# Substitutions in a minibinder against 6-carboxy-5,6,7,8-tetrahydropterin synthase

The starting design was a 75-residue, three-helix minibinder modelled against bacterial 6-carboxy-5,6,7,8-tetrahydropterin synthase. All structures and outcomes described here were computed, so they are plausible predictions that no measurement has verified.

Target sequence: MSWISTKTYGAERGLTCALRQWAADSHCALLHGYSLGFRFTFAAEQLDRRGWVVDFGSGGFGKIREWLHGTFDHALLVAEDDPGRPELARLADLGLARVQVVPGTSCEALARFVFEAAQPMVAAATQGRCWIAEVECFEHGANSAIYRNPEGVLREVSAEALTALAAAVA

Starting binder: DREEVERLLDEIYELLKKYSSNPEGLRLSRHTNTGAQIFVNIMSSDISEEERDELLERLIKILRRILRKVRSLKN

Co-folded model of the target and the binder:
């Protein structure tokens, strides 16, 4: 049996950034301002000594909040496959922007990126007791995307996943 | 075993902060996150302590490989 807890960052005061979706057929292919928020769903089979799934203060979710702020707030997000990345990177060389390279600038890509960054923090902080079941990335509250932990639905030991990971990092 | 996984994850994460804008750092971050997911599944799986220890040792070897790659990134 699992306990579930949620935490949202950016619901009232979003992470302010700039980005473009370079492959879009619309004005979204141009740089524009953006406000991002993230909702985390944490899971555990056991609560900690205080009866919590995860510590939402400085010792737990605070690390995630600090990473989110340092990564996205007042950043120019540039997709790693953006053809304009070399030109956008020059803004950082000139001191005009703080460039943060990301796998992609869609909510779908950012939800996955944030999940992938935050999961090690949770694993380290809870010694494996707690995990992230999903991350939702939302913009202005109207649109969102959810990345679900591919291991969070299946609790089976993934010997095949270990083998695949070993191959991927060879 | 469990402490070693946590130590490796912490060390890799601290180094990856320096390279988060680097495409290779992003790729290694994704692999590190997959390793963390596997760690969570190993620790929360209904398996014997012997099987858990074996899987953790395999994960430790993989994390050490990732750490070597992260250490090879230079600015």
């Amino acid at each position: 049996m699992s306990w579930i807890s949620t935490k949202t960052y950016g619901a009232e005061r979003g992470l302010t950034c700039a980005l473009r979706q370079w492959a879009a057929d619309s004005h979204c292919a141009l740089l524009h301002g953006y406000s991002l928020g993230f909702r985390f769903t944490f899971a555990a089979e056991q609560l900690d000594r205080r009866g919590w799934v995860v510590d939402f203060g400085s010792g737990g979710f605070g690390k995630i909040r600090e990473w989110l702020h340092g990564t996205f707030d007042h950043a120019l997000l540039v997709a790693e496959d953006d053809p304009g990345r070399p030109e956008l990177a020059r803004l950082a060389d000139l001191g005009l922007a703080r460039v943060q390279v990301v796998p992609g600038t869609s909510c779908e890509a950012l939800a996955r990126f944030v999940f992938e960054a935050a999961q090690p923090m949770v694993a380290a902080a809870t010694q494996g007791r707690c995990w992230i079941a999903e991350v939702e990335c939302f913009e202005h509250g109207a649109n969102s995307a959810i990345y679900r932990n591919p291991e969070g639905v299946l609790r089976e030991v993934s010997a095949e996943a270990l083998t695949a990971l070993a191959a991927a990092v060879a | 075993d469990r402490e070693e996984v946590e130590r490796l994850l912490d060390e890799i994460y601290e180094l990856l902060k320096k390279y988060s804008s680097n495409p290779e750092g992003l790729r290694l971050s994704r692999h590190t996150n997959t390793g963390a997911q596997i760690f969570v599944n190993i620790m929360s799986s209904d398996i014997s302590e012997e099987e858990r220890d074996e899987l953790l040792e395999r994960l430790i070897k993989i994390l050490r490989r990732i750490l070597r790659k992260v250490r090879s990134l230079k600015n």

The binder's second and third helices lay against a largely hydrophobic target helix bearing Leu162, Leu165 and Val169. The second helix also reached the target's Glu80, Phe113 and Glu116, while the loop before it met a target strand at Val99 and Gln100. Each mutant was made from, and compared with, the best design so far, called the template.

1. The first mutant combined S20Y and S45E, in the loops flanking the second helix, with N33A within it. Ser20 had hydrogen-bonded through its backbone to target Gln100, Asn33 to the backbone of target Glu116, and Ser45 to the backbone of target Arg155 and Val157. When introduced together, the substitutions impaired predicted binding. No reliable pose emerged, and the loss could not be assigned to any one change.

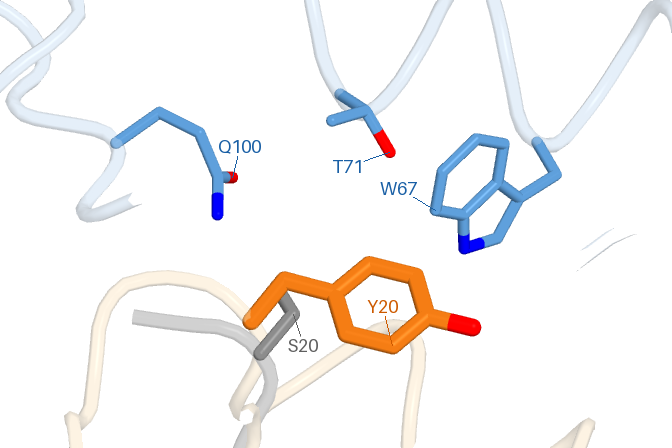
S20Y is shown with target Trp67, Thr71 and Gln100, with the old side chain gray, the new one orange and target residues blue. Here and below, any dashes link polar atoms that lie close in one sampled model; only those that persist from model to model count as bonds in the text.

2. S45E was then made alone, replacing the serine that bonded to the target backbone at Arg155 and Val157. The template was predicted to be by far the better binder. The mutant could not be placed with confidence; in this template, a longer, charged side chain may have fitted poorly so near the target's main chain.

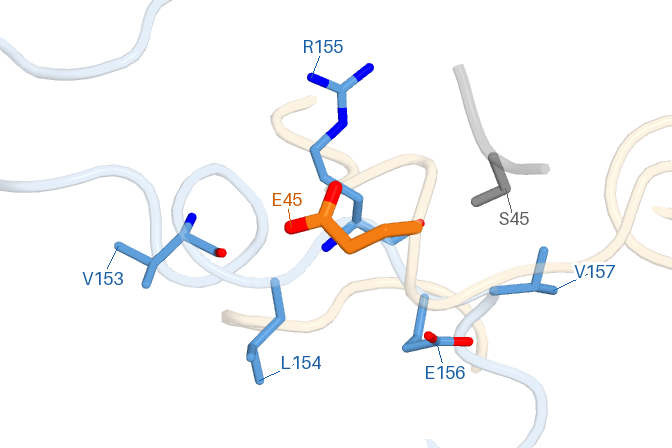
S45E is overlaid on the template's pose beside target residues Val153 to Val157.

3. H31T replaced a second-helix histidine that rested against target Leu165, Ala168 and Val169. The mutant's predicted binding fell far below the template's. Its pose was uncertain, but threonine, which is shorter and less suited to a helix, may have covered this patch poorly.

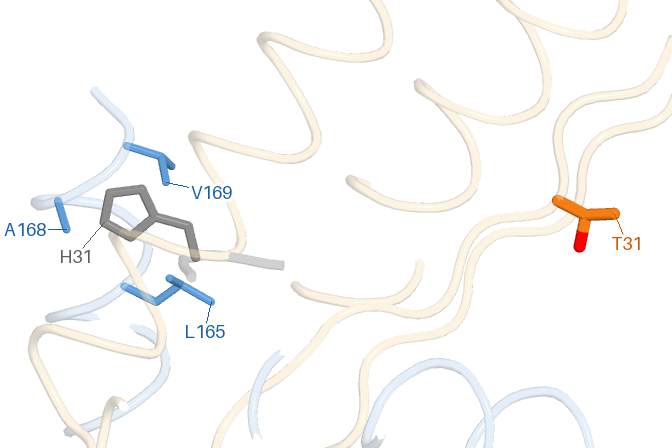
H31T is overlaid on the template's pose with target Leu165, Ala168 and Val169.

4. S21L changed a loop serine that hydrogen-bonded to the backbone of target Val99. Once it was made, the modelled interaction was severely undermined, and no dependable pose remained. Leucine has no hydroxyl to offer a strand's backbone, and its bulk may also have crowded the loop.

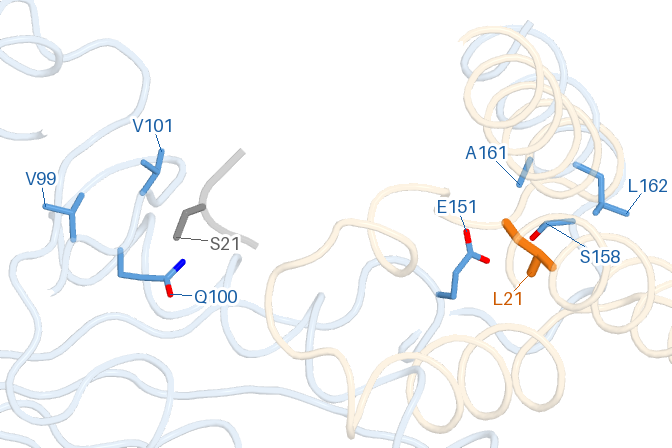
S21L is laid onto the template's pose, with target residues including Val99, Gln100 and Val101.

5. S44A removed a hydroxyl at the end of the second helix, where serine only grazed target Arg155. The predicted interaction suffered. The mutant had no trustworthy placement, and so faint an original contact did not explain the loss.

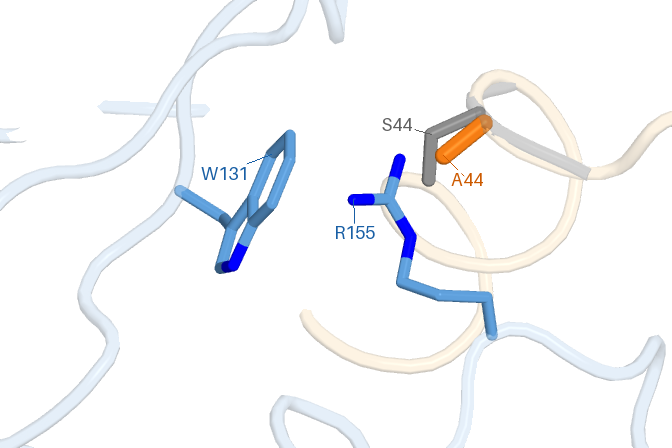
S44A is laid onto the template's pose near target Trp131 and Arg155.

6. V40G removed a second-helix side chain that brushed target Gln119, Ala123, Gly128, Cys130 and Trp131. Against the target, it made for a far better predicted binder and became the template. Gly40 had no persistent contact, but the interface shifted: binder Ser20 gained a hydrogen bond to the backbone of target Val99, binder Ser21 now bonded there through its own backbone, and binder Phe39 left target Ala123. Glycine usually destabilizes a helix, but here the lost bulk may have let the binder settle more favorably.

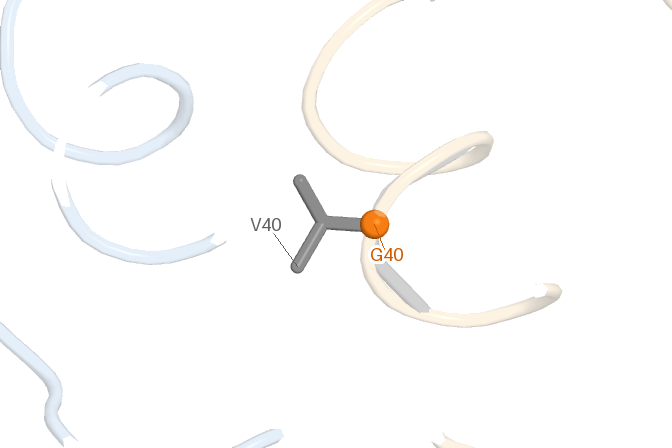
V40G is shown with the earlier binder laid onto the new pose.

7. S20Y, H31D and L55Q came next. Ser20 had held the target strand from Val99 to Val101, His31 had covered target Leu165, Ala168 and Val169, and third-helix Leu55 had touched target Val157 and Leu162. Introduced into this binder, the substitutions greatly impaired predicted binding, leaving no credible pose. Putting polar groups against hydrophobic surface was one plausible cost, though the effects could not be separated.

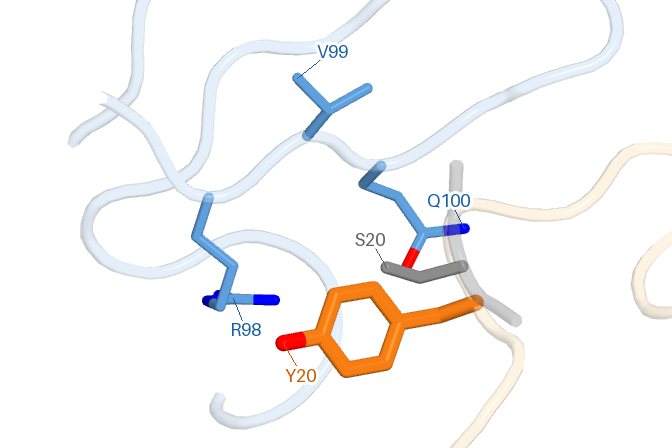
S20Y is shown with target Arg98, Val99 and Gln100.

8. L26P, R30A and N33Q all fell in the second helix. Leu26 had nestled among target Glu80, Val101 to Pro103 and Phe113, Arg30 had formed a salt bridge with target Glu116, and Asn33 had touched target Glu116 and Ala117. The template remained much the better binder in the prediction. The mutant's placement was unresolved. Proline may have distorted the helix, and alanine could not keep the salt bridge, but neither was tested alone.

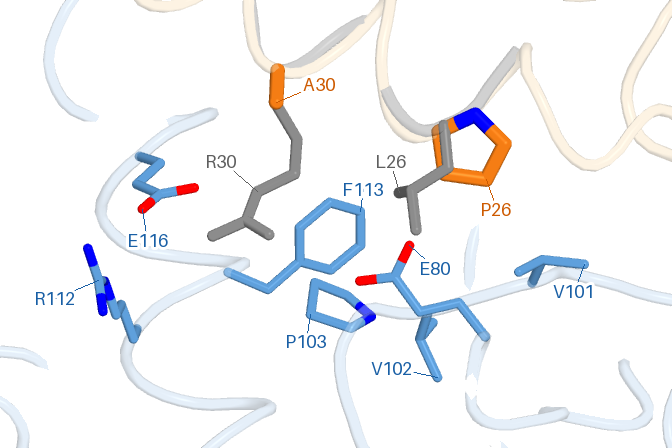
L26P and R30A are overlaid on the template's pose, with target residues including Glu80, Pro103, Phe113 and Glu116.

9. S20L, N22W and H31W each added bulk. Ser20 had bonded to the target strand, Asn22 had skimmed target Val101, and His31 had lain on the target helix, bonding to the backbone of Ala168. The mutant's computed binding greatly underperformed the template's. Trp31 kept the packing without that bond, Trp22 stayed peripheral, and Leu20 had only a backbone bond to target Gln100. Binder Ser21 also lost hold of target Val99, suggesting that added size could not make up for lost hydrogen bonds.

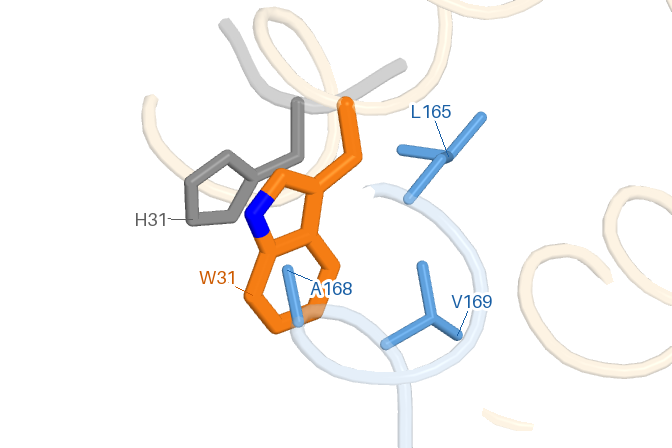
H31W is shown against target Leu165, Ala168 and Val169.

10. T34R lengthened a second-helix residue that touched target Leu165. Once it was made, the predicted interaction was preserved at about the same level, and the template was kept. Arg34 still met target Leu165 and added a salt bridge to target Glu156, while binder Ile42 lost contact with target Val157. The gain and loss may have cancelled.

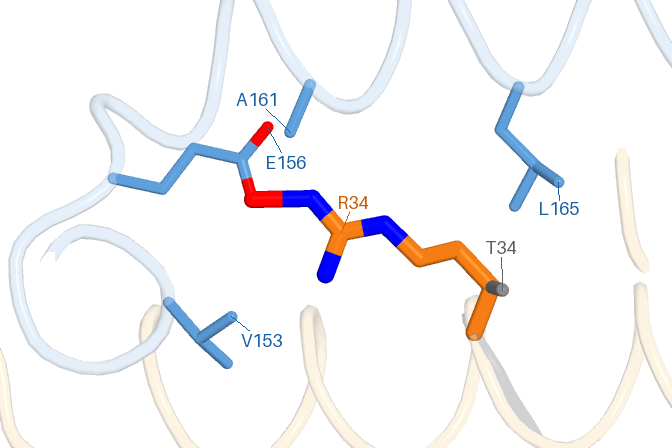
T34R is shown with target Val153, Glu156, Ala161 and Leu165.

11. H31Y, N33A and S44A altered the histidine on the target helix, the asparagine against target Glu116 and Ala117, and the serine now grazing target Gln127 and Gly128. The modelled interaction suffered badly. Tyr31 retained the histidine's contacts and Ala44 remained marginal, but Ala33 scarcely reached the target. Binder Arg30 lost its salt bridge to target Glu116, and binder Arg27 its bond to the backbone of target Ala168. A looser fit around Glu116 may have contributed, although no single substitution could be blamed.

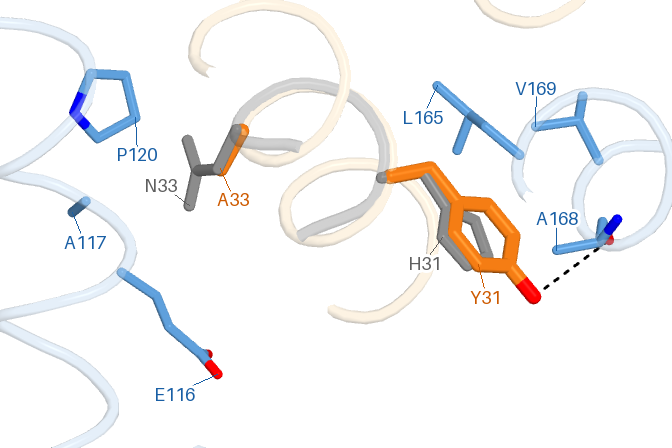
H31Y and N33A are shown with target Glu116, Ala117, Pro120, Leu165, Ala168 and Val169.

12. S20Y was now made alone, replacing a serine that touched target Gln100 and bonded to the target backbone at Val99 and Val101. Against the target, it made for a far worse predicted binder. Tyr20 kept the Gln100 and Val101 contacts, but both it and binder Ser21 lost their bonds to Val99. Binder Arg30 switched from target Glu116 to Glu80, and new packing by binder Gln37 and Met43 did not compensate. A small hydroxyl-bearing residue probably suited this strand, consistent with the mutant containing Leu20.

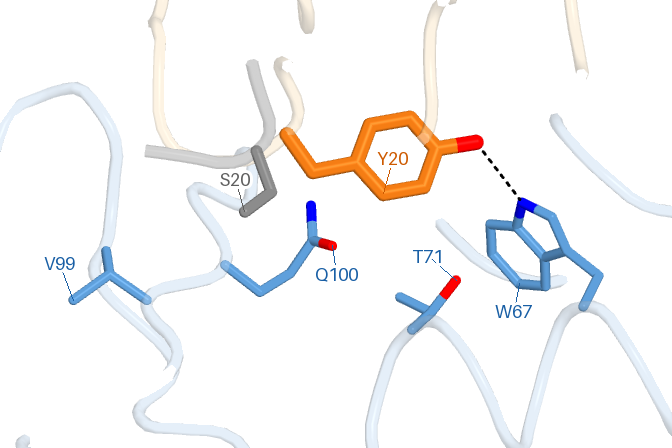
S20Y is shown with target Trp67, Thr71, Val99 and Gln100.

13. R65T shortened a third-helix arginine that leaned on target Val169. When introduced, it had essentially no effect on predicted binding and was not carried forward. Thr65 still touched that valine, although binder Asn41 lost contact with target Arg155. The position seemed to need modest packing more than a positive charge.

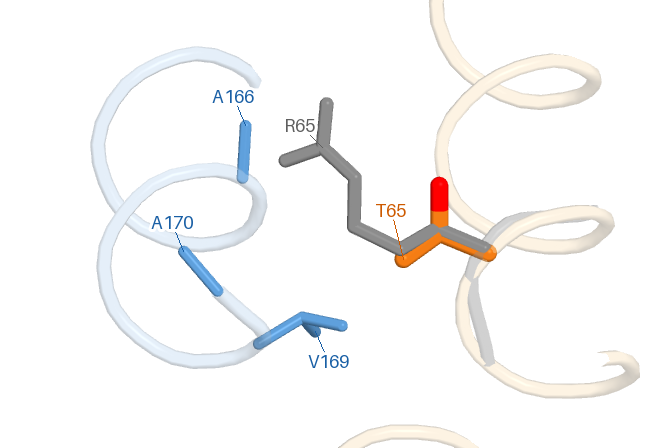
R65T is shown beside target Ala166, Val169 and Ala170.

14. I38F, R58H and K69V all faced the hydrophobic target helix. Ile38 had contacted its Ala161, Leu162 and Leu165, Arg58 had touched its Leu162 and hydrogen-bonded to its Thr163, and Lys69 had rested on its Val169. The template was expected to be the better binder by a wide margin. Phe38 additionally reached target Val157, but His58 lost the hydrogen bond and Val69 made no lasting contact. Binder Arg30 and Asn33 also lost contacts with target Glu116, so the combination may have shifted the whole binder.

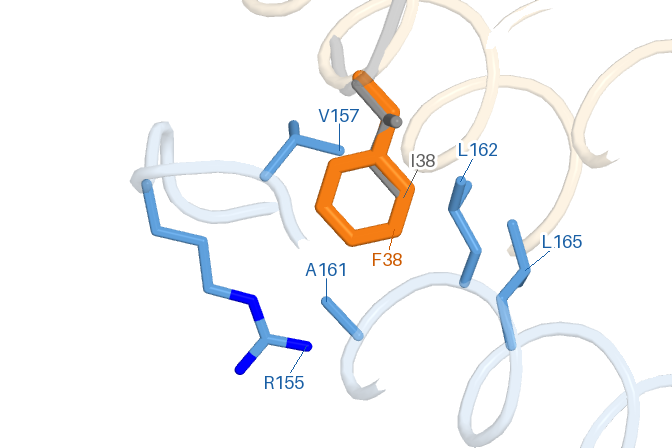
I38F is shown with target Arg155, Val157, Ala161, Leu162 and Leu165, with the earlier binder laid onto the new pose.

15. S44L enlarged the serine that lightly touched target Gln127 and Gly128. The mutant's predicted binding fell far short of the template's, with no convincing pose. Since alanine had also been unfavorable, size alone was an unlikely cause. The hydroxyl may have helped shape the end of the helix, though the contacts did not establish this.

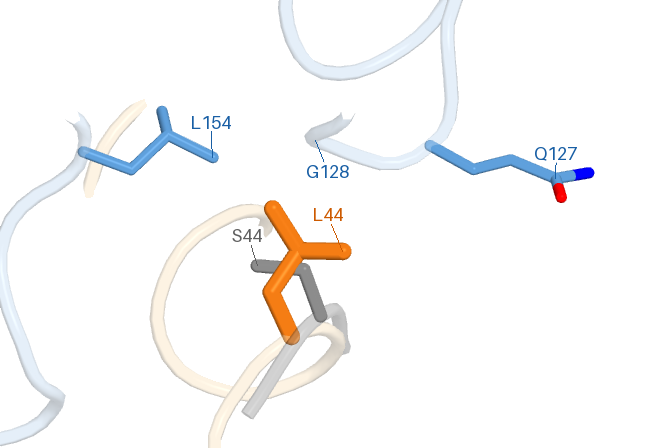
S44L is overlaid on the template's pose with target Gln127, Gly128 and Leu154.

16. D1M, T34R and S45E were combined. Asp1, at the binder's tip, had no stable contact, Thr34 touched target Leu165, and Ser45 by now simply rested on target Val157. Once these substitutions were made, the predicted interaction was strengthened, and the mutant became the template. Met1 stayed free, Arg34 formed a salt bridge with target Glu156, and Glu45 hydrogen-bonded to target Ser158. Binder Asn41 traded packing against target Arg155 for a bond to Glu156, while binder Ile42 left target Val157. This polar network may explain the gain, but no substitution earned sole credit. Glutamate was perhaps tolerated now because Ser45 no longer made its original bonds to the target backbone.

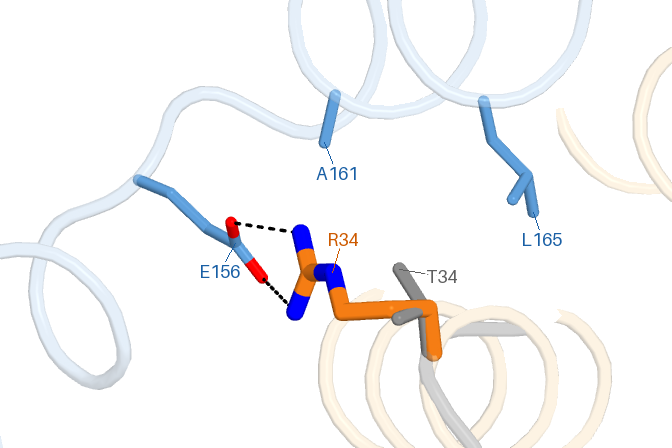
T34R is shown with target Glu156, Ala161 and Leu165.

17. S21D, A36V and L55F changed the loop serine against target Val99, a second-helix alanine against target Pro120, and the leucine against target Ala159 and Leu162. The computed interaction suffered heavily, and no pose could be trusted. A charge beside the strand or crowding at either helical site could have been responsible.

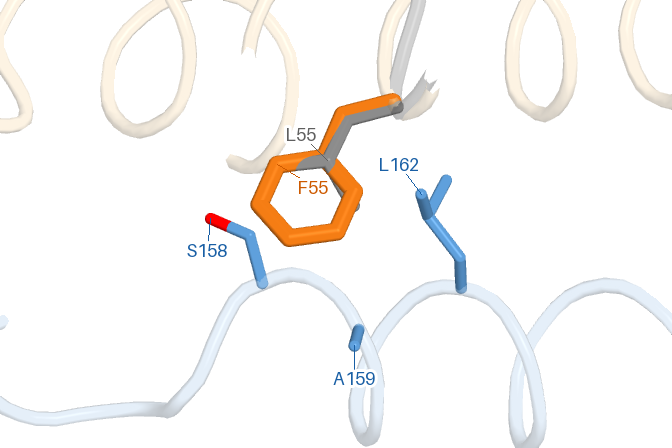
L55F is laid onto the template's pose near target Ser158, Ala159 and Leu162.

18. N22D put a negative charge on a loop residue that hardly reached target Val101. Against the target, it made for an essentially unchanged predicted binder, so the template stood. Asp22 kept the same glancing contact, probably too peripheral for the charge to matter.

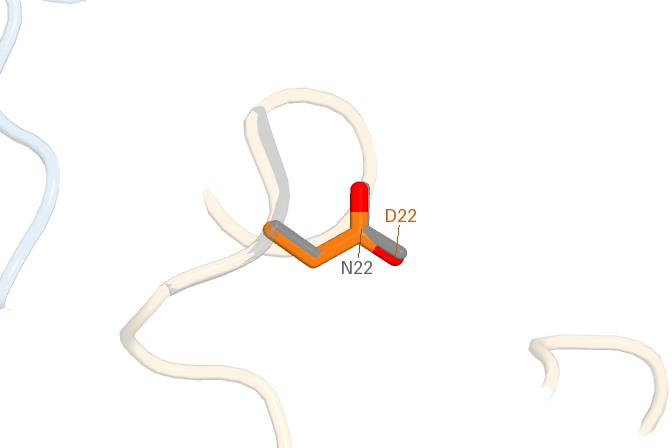
N22D is shown in close-up.

The best design overall was mutant 16, carrying D1M, T34R, V40G and S45E. It was predicted to bind far better than the starting design, with a confidently modelled interface.

Final binder: MREEVERLLDEIYELLKKYSSNPEGLRLSRHTNRGAQIFGNIMSEDISEEERDELLERLIKILRRILRKVRSLKN

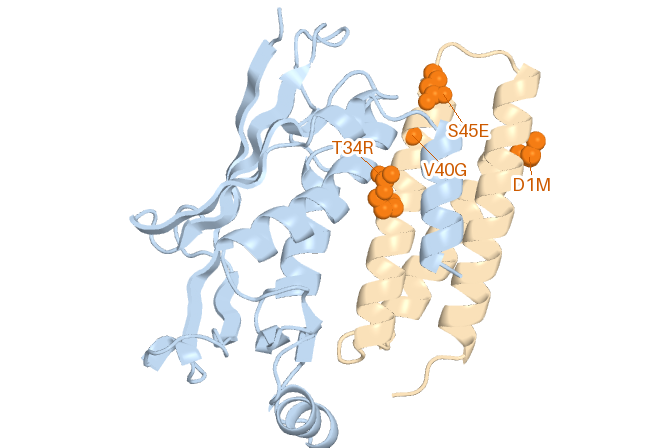
The whole final complex is shown with the target pale blue, the binder pale orange and the side chains that differ from the start as orange spheres.

The predictions favored a binder that covered the target's Leu162, Leu165 and Val169 with aliphatic side chains, supplied by Ile38, Leu55, Leu59, Ile62 and Ile66, alongside His31 and Arg58. At the target strand they favored small, polar serines at binder positions 20 and 21, with Leu26 providing hydrophobic packing nearby. The target's Glu116 and Glu156 were paired with binder Arg30 and Arg34, although Arg34 accompanied a gain only in a combination where binder Asn41 and Glu45 also made hydrogen bonds. The clearest single gain came from having no side chain at binder position 40.

The predictions disfavored bulk at binder positions 20 and 21, alanine or leucine in place of Ser44, and glutamate at position 45 while serine there still bonded to the target backbone. Every mutant that replaced His31 also fared poorly, though only threonine was tested alone. Proline at 26, alanine at 30 or 33, and phenylalanine at 38 or 55 appeared only in unfavorable combinations, which made them suspects without isolating their effects. Binder positions 22 and 65 were more forgiving, accepting aspartate and threonine, respectively, with little predicted change.